# A nanobody against the helices of holo-ACP synthase

A tryptophan on a helix was the most distinctive residue of this site on holo-[acyl-carrier-protein] synthase from Buchnera aphidicola subsp. Acyrthosiphon pisum. Around it lay a mix of greasy and charged side chains, and facing it was a 124-residue nanobody. Every structure and outcome here was computed, and none was measured in a lab.

The target: MSIIGIGIDFVEILRIKNIFLKYGDKFARKILSTEEWKKYILIDDSISFLAKKFVAKEAASKALGTGINHQITFNQLEFYKNKSGKPKLRFLKHALKKSKEIQCKSIHVSISDQKLYAYALVILEN

The starting nanobody: EVQLVESGGGVVQPGGSLRLSCAASGFTISARIMYWYRQAAGIERELIASISGRGSAIYVDSVKGRFTISRDNSENTMYLQMNSLRAEDTGLYYCTATGPPPEDVDDLDDYDYWGQGTLVTVSS

Co-folded model of the target and the binder:
Amino acid sequence: MSIIGIGIDFVEILRIKNIFLKYGDKFARKILSTEEWKKYILIDDSISFLAKKFVAKEAASKALGTGINHQITFNQLEFYKNKSGKPKLRFLKHALKKSKEIQCKSIHVSISDQKLYAYALVILEN
Amino acid sequence: EVQLVESGGGVVQPGGSLRLSCAASGFTISARIMYWYRQAAGIERELIASISGRGSAIYVDSVKGRFTISRDNSENTMYLQMNSLRAEDTGLYYCTATGPPPEDVDDLDDYDYWGQGTLVTVSS
């Protein structure tokens, strides 16, 4: 197995707060998949949740080598936790098709935040 | 049918207080993120406060410390307690809720619902 993609990104949490206060639901609807939305409405810290999803999806899109574009959208990069509570990523729709084209077999995810920033690292392997 | 009915607006002196209510039907408010918006004359609606399904609140800076968003799940009603009111708080106040999970972006059948609003006038 070899690494076929790496993506890293960060975002200022205050920037996400300002977007939330300006756009409300519109931002969250563009960013979140259906399953992520179900968790979002129940989460205590909406701003931290959105910041972590946003930055993780930016990192994932960089790891795919596409960035976010007309075909590869935020809601196609779905983050969840497995049975042990580890963050995982699954690709949907066009992002899934792209992952198969590059023969991605393993995905590694790390997501972190502190008061000012959220960070994410995504590594794809074949 | 989803309905949101705002009430509690009125005329008040600067420094005064009002409590707005948002009575919801057709959904359970604790299963949604709920919002208060206001609209001053000639300006777009602006979000001023939100409350999550778990009860966590977020405020714009201009109302933080003066306004408190809350809810009563047994009455399916959200509230906005407005203290230390100022002239710039004058406007039409609306409540709304998050719609259902995201679907086709071209589906414009309303999942975000807006009531008629309740008018708050702060004047001497």

Numbering runs sequentially along each chain, without an antibody scheme. At the start, the binder's CDR3 prolines 100 to 102 ran past target Arg29, Thr34 and that tryptophan, Trp37. CDR1 met target Phe20, Asp25, Tyr40 and Ile41, while CDR2 stretched from target Phe20 and Leu21 to Asp44. Each trial altered the best design so far, called the template.

## The CDR3 prolines

In trial 1, it seemed that P101K, placed in the template, was slightly unfavorable to predicted binding. Binder Pro101 had rested on target Trp37, and lysine kept that contact while reaching Thr34 and Lys38. CDR2 gained contacts too, but binder Tyr35 lost its hydrogen bond to target Asp25. Proline's stiffness may have mattered more than lysine's reach.

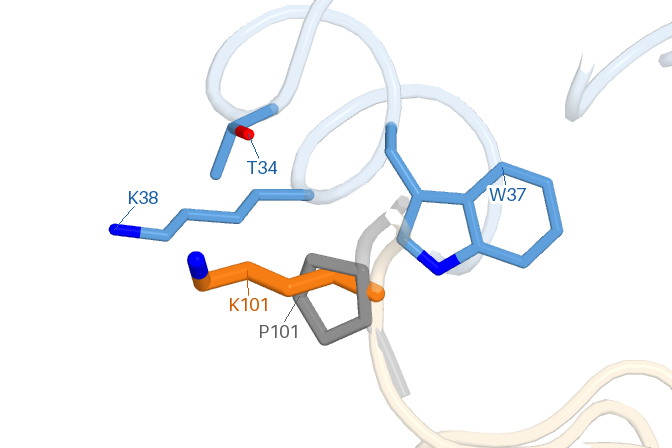
P101K beside target Thr34, Trp37 and Lys38, with the old side chain gray, the new one orange and target residues blue. Only one of the repeated predictions is pictured each time, with dashes for its possible hydrogen bonds; only those that persist from model to model count as bonds in the text.

The P100Y variant of trial 2 was predicted to bind far less strongly. The backbone of binder Pro100 had hydrogen-bonded to target Arg29, but with tyrosine the nanobody could not be placed reliably. Trading a compact, rigid residue for a bulky aromatic perhaps disturbed the loop.

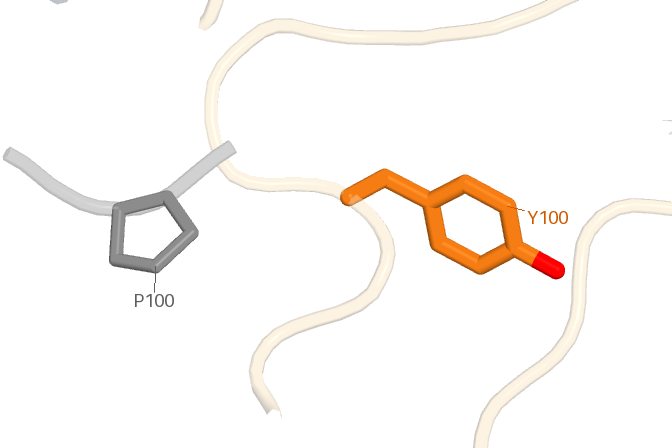
P100Y, with the old binder laid onto the new pose and no target residue close enough to draw.

## Around target Tyr40, Ile41 and Leu42

When trial 3 introduced I33L and D112E, the prediction was looser binding. Binder Leu33 lay against target Tyr40 and Ile41, as isoleucine had. Binder Glu112 grazed target Lys26, where aspartate had no lasting partner, and CDR3 gained salt bridges to target Lys26 and Lys93. These contacts did not explain the decline.

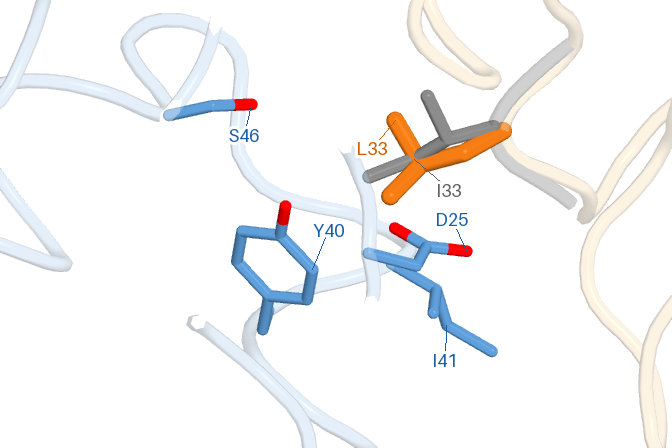
I33L among target Asp25, Tyr40, Ile41 and Ser46.

In trial 4, G53W and Y111W together seemed slightly favorable to modelled binding. Binder Gly53 had only brushed target Ile41, whereas tryptophan settled on Leu42. Binder position 111 gave up a faint touch on target Arg29. Nearby, binder Ser52 gained a hydrogen bond to target Asp44, Ser56 lost its bond to that residue's backbone, and Ile33 left target Ile41. Covering a leucine plausibly helped, though neither substitution was tested alone. Both entered the template.

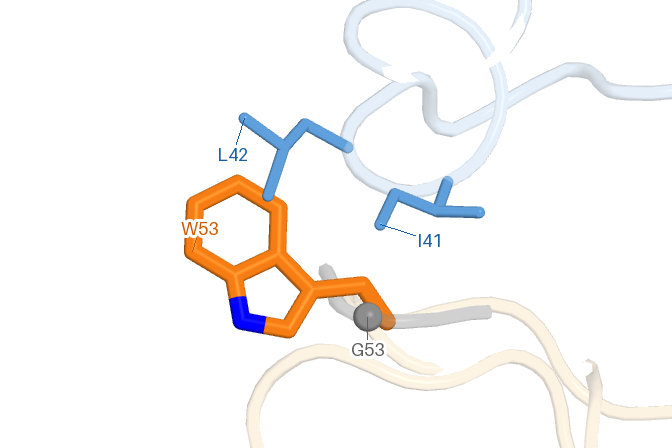
G53W next to target Ile41 and Leu42.

## CDR3 and CDR2 along the helices

Trial 5's variant, T98S with P100A, was predicted to bind about as strongly as the template. Binder Thr98 had pressed on target Asp25, while serine only skimmed Asp25, Trp37 and Ile41. Binder Ala100 preserved the backbone bond to target Arg29. CDR3 picked up contacts with target Leu92 and Lys93 but lost one with Lys38. The pair was not kept.

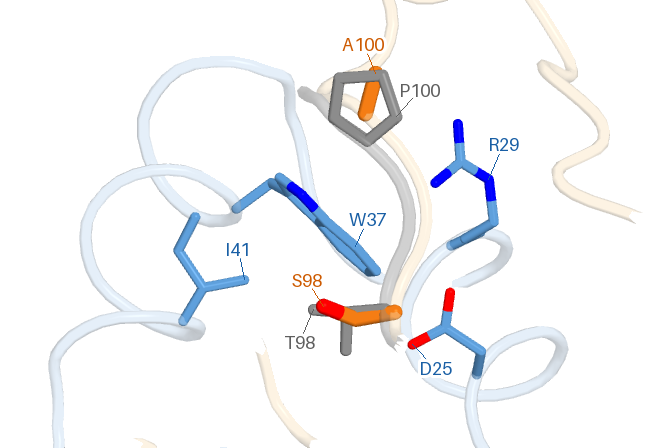
T98S and P100A with target Asp25, Arg29, Trp37 and Ile41.

Introducing R54S and P101D in trial 6 gave looser computed binding. Binder Ser54 hydrogen-bonded to target Asp44, against which arginine had leaned. Binder Asp101 formed a salt bridge with target Lys38 but abandoned Trp37, and binder Tyr35 again lost its bond to target Asp25. A surface charge pair may have been poor compensation for a proline ring lying against tryptophan.

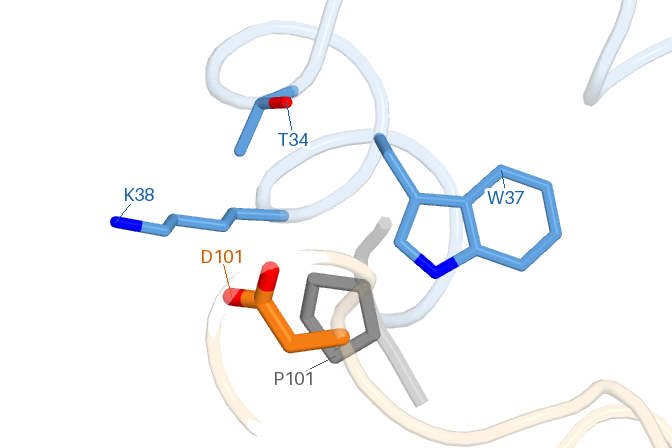
P101D facing target Thr34, Trp37 and Lys38.

In trial 7, I58L and P100W appeared strongly unfavorable to predicted binding. Binder Ile58 had nestled among target Phe20, Leu21 and Ile47, and Pro100 had bonded to target Arg29. No dependable arrangement remained. The aromatic at position 100 echoed trial 2, although leucine could have contributed.

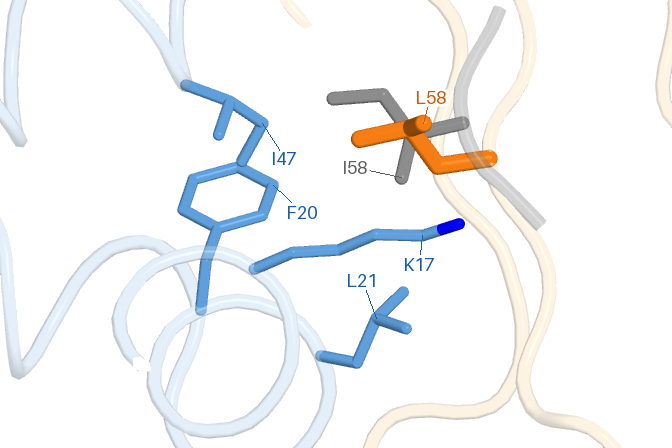
I58L near target Lys17, Phe20, Leu21 and Ile47.

The P100A and P101I variant of trial 8 was expected to bind far less strongly. These binder prolines had engaged target Arg29, Trp37 and Lys38, and without them the docking became uncertain. Alanine had kept the backbone bond in trial 5, so the trouble may have come from isoleucine or from loosening both positions at once.

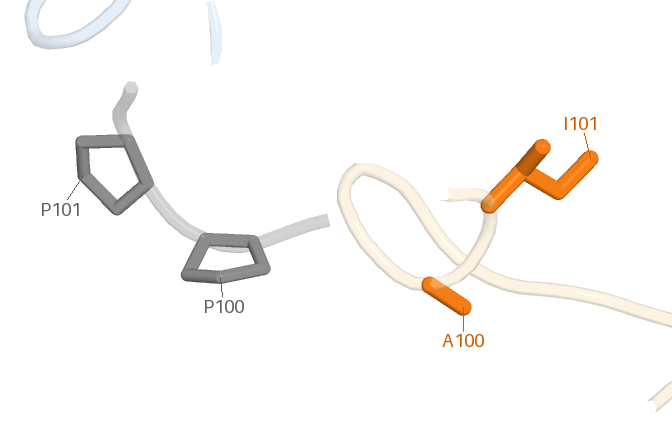
P101I and P100A, with the old binder laid onto the new pose and no target residue near enough to show.

With P101E in trial 9 came much looser predicted binding. Binder Pro101 had lain against target Trp37 and Lys38. Glutamate could in principle pair with that lysine, yet no convincing complex emerged, again suggesting that proline's shape mattered more than complementary charge.

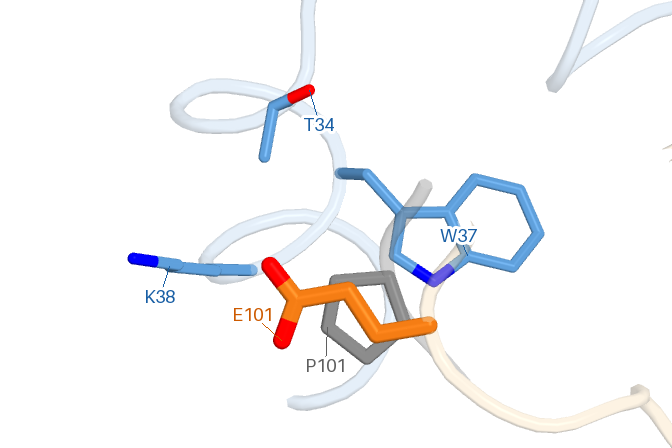
P101E alongside target Thr34, Trp37 and Lys38.

In trial 10, I58S and D106E seemed highly unfavorable to computed binding. Binder Ile58 had covered target Phe20, Leu21 and Ile47, and Asp106 had formed a salt bridge with target Lys93. The variant's placement was too doubtful to read. Putting a small polar residue on a greasy patch was the more drastic change, but the effects were not separated.

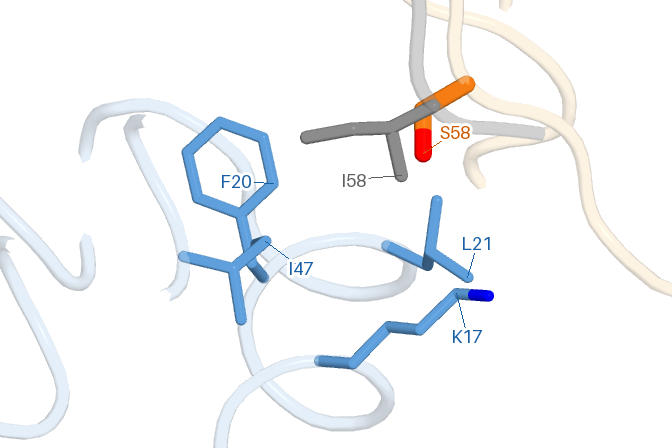
I58S by target Lys17, Phe20, Leu21 and Ile47.

## Between target Asp25 and Tyr40

The I33L variant of trial 11 was predicted to bind far less strongly. Binder Ile33 had sat against target Tyr40, and leucine left the nanobody without a trustworthy position. Isoleucine branches closer to the backbone, and that shape may have suited the spot. Trial 3 pointed the same way, less severely, in a different background.

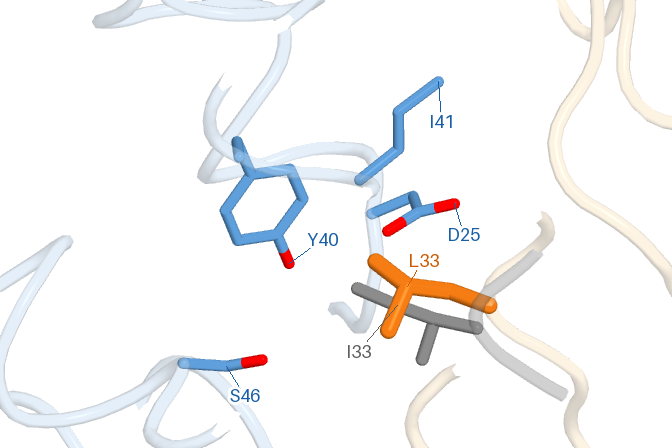
I33L with target Asp25, Tyr40, Ile41 and Ser46.

When trial 12 introduced T98S alone, the result was much tighter predicted binding. Binder Thr98 had pressed against target Asp25, whereas serine lightly touched Asp25, Trp37 and Ile41. Removing a methyl group may have eased crowding beside the carboxylate, though the contacts hardly explained so large a gain. Since trial 5 used the same template, P100A had apparently cancelled the benefit there. T98S was carried forward.

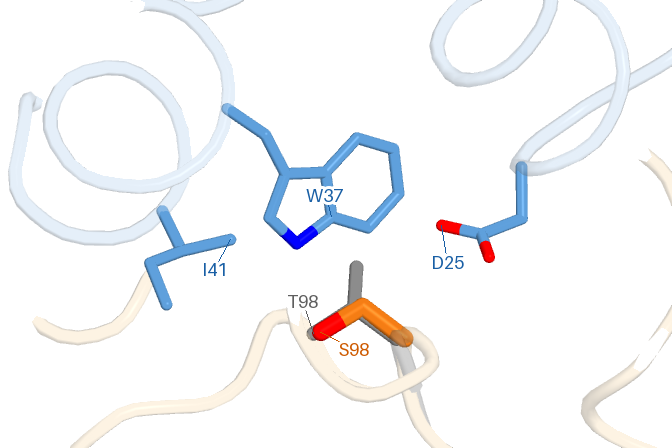
T98S amid target Asp25, Trp37 and Ile41.

## Around the target's Asp44 loop

In trial 13, S52M and P100Y looked very unfavorable to modelled binding. Binder position 52 exchanged a hydrogen bond to target Asp44 for packing against Phe20 and Ser46, and binder Tyr100 lost the bond to target Arg29. Among other shifts, binder Ser56 let go of target Asp44, and Ser50 of target Phe20. P100Y had been damaging alone, so methionine's share was unclear.

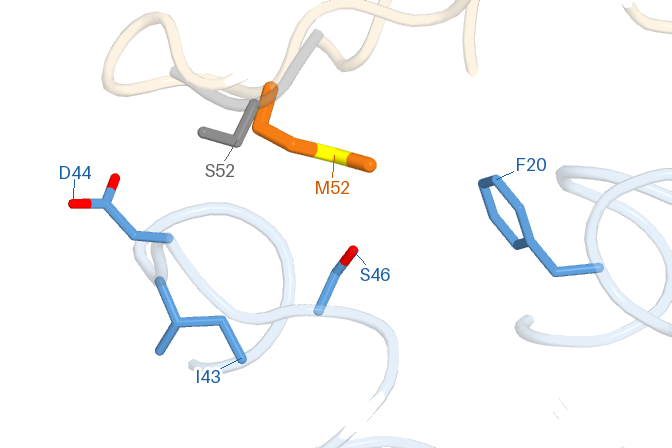
S52M among target Phe20, Ile43, Asp44 and Ser46.

The A31P variant of trial 14 was predicted to bind more strongly. Binder Ala31 had just reached target Ile41 and Leu42, while proline sat against Leu42. Binder Arg54 gained a hydrogen bond to that leucine's backbone, although Pro102 stopped packing against target Thr34. The ring probably added nonpolar contact and may have steadied CDR1. A31P joined the template.

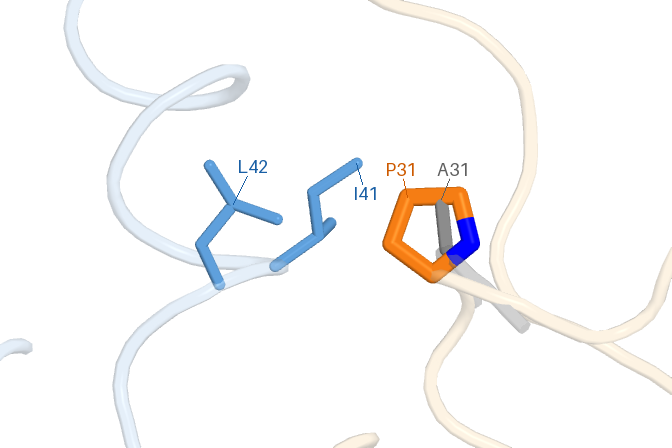
A31P beside target Ile41 and Leu42.

Introducing P31A and S56R in trial 15 led to looser expected binding. Binder Arg56 replaced serine's hydrogen bond to target Asp44 with salt bridges to Asp44 and Asp45, while binder Ala31 only grazed target Ile41 and Leu42. Hydrogen bonds from binder Arg54, Gly99 and Pro100 to target Leu42, Asp25 and Arg29, respectively, disappeared. Undoing A31P could account for the decline, and the new charge pairs did not make up for it.

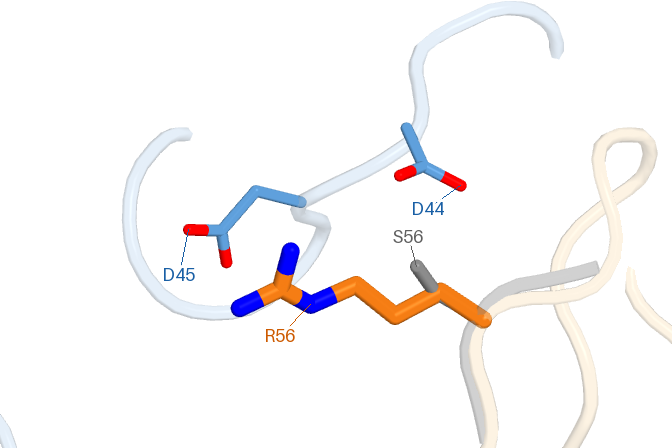
S56R facing target Asp44 and Asp45.

## The whole interface

The best design came from trial 14 and carried A31P, G53W, T98S and Y111W. It was predicted to bind far better than the start, with a confidently modelled interface.

Its sequence: EVQLVESGGGVVQPGGSLRLSCAASGFTISPRIMYWYRQAAGIERELIASISWRGSAIYVDSVKGRFTISRDNSENTMYLQMNSLRAEDTGLYYCTASGPPPEDVDDLDDWDYWGQGTLVTVSS

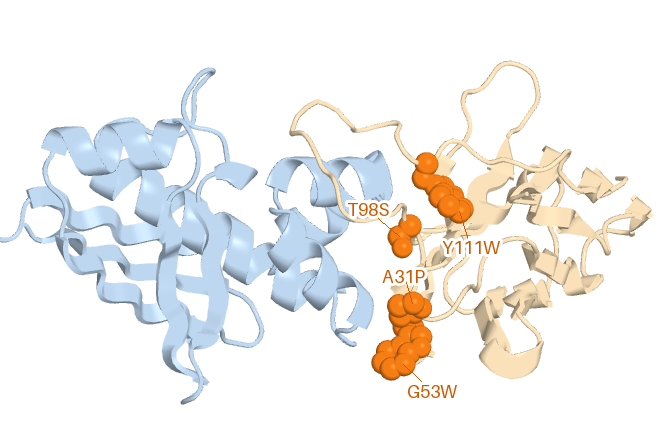
The final complex, with the target pale blue, the binder pale orange and side chains that differ from the start as orange spheres.

The predictions favored a proline-rich CDR3, with binder Pro101 and Pro102 against target Trp37 and backbone hydrogen bonds from Gly99, Pro100 and Pro102 to target Asp25, Arg29 and Thr34. Just before that stretch, they preferred serine to threonine at binder position 98.

They also favored well-fitted nonpolar side chains: binder Ile33 on target Tyr40, Ile58 on the target's Phe20, Leu21 and Ile47 patch, and Pro31 on target Leu42, joined there by binder Trp53, whose own contribution was less certain. Hydroxyl groups on binder Tyr35 and Ser56 served target Asp25 and Asp44.

The changes to avoid, by these predictions, were replacing binder Pro100 (especially with an aromatic), replacing Pro101, and putting leucine at position 33. Changes to binder Ile58 also fared badly, though only paired substitutions were tried. Variants that gained salt bridges still fell behind, suggesting that this site rewarded loop shape and close fit more than added charge pairs.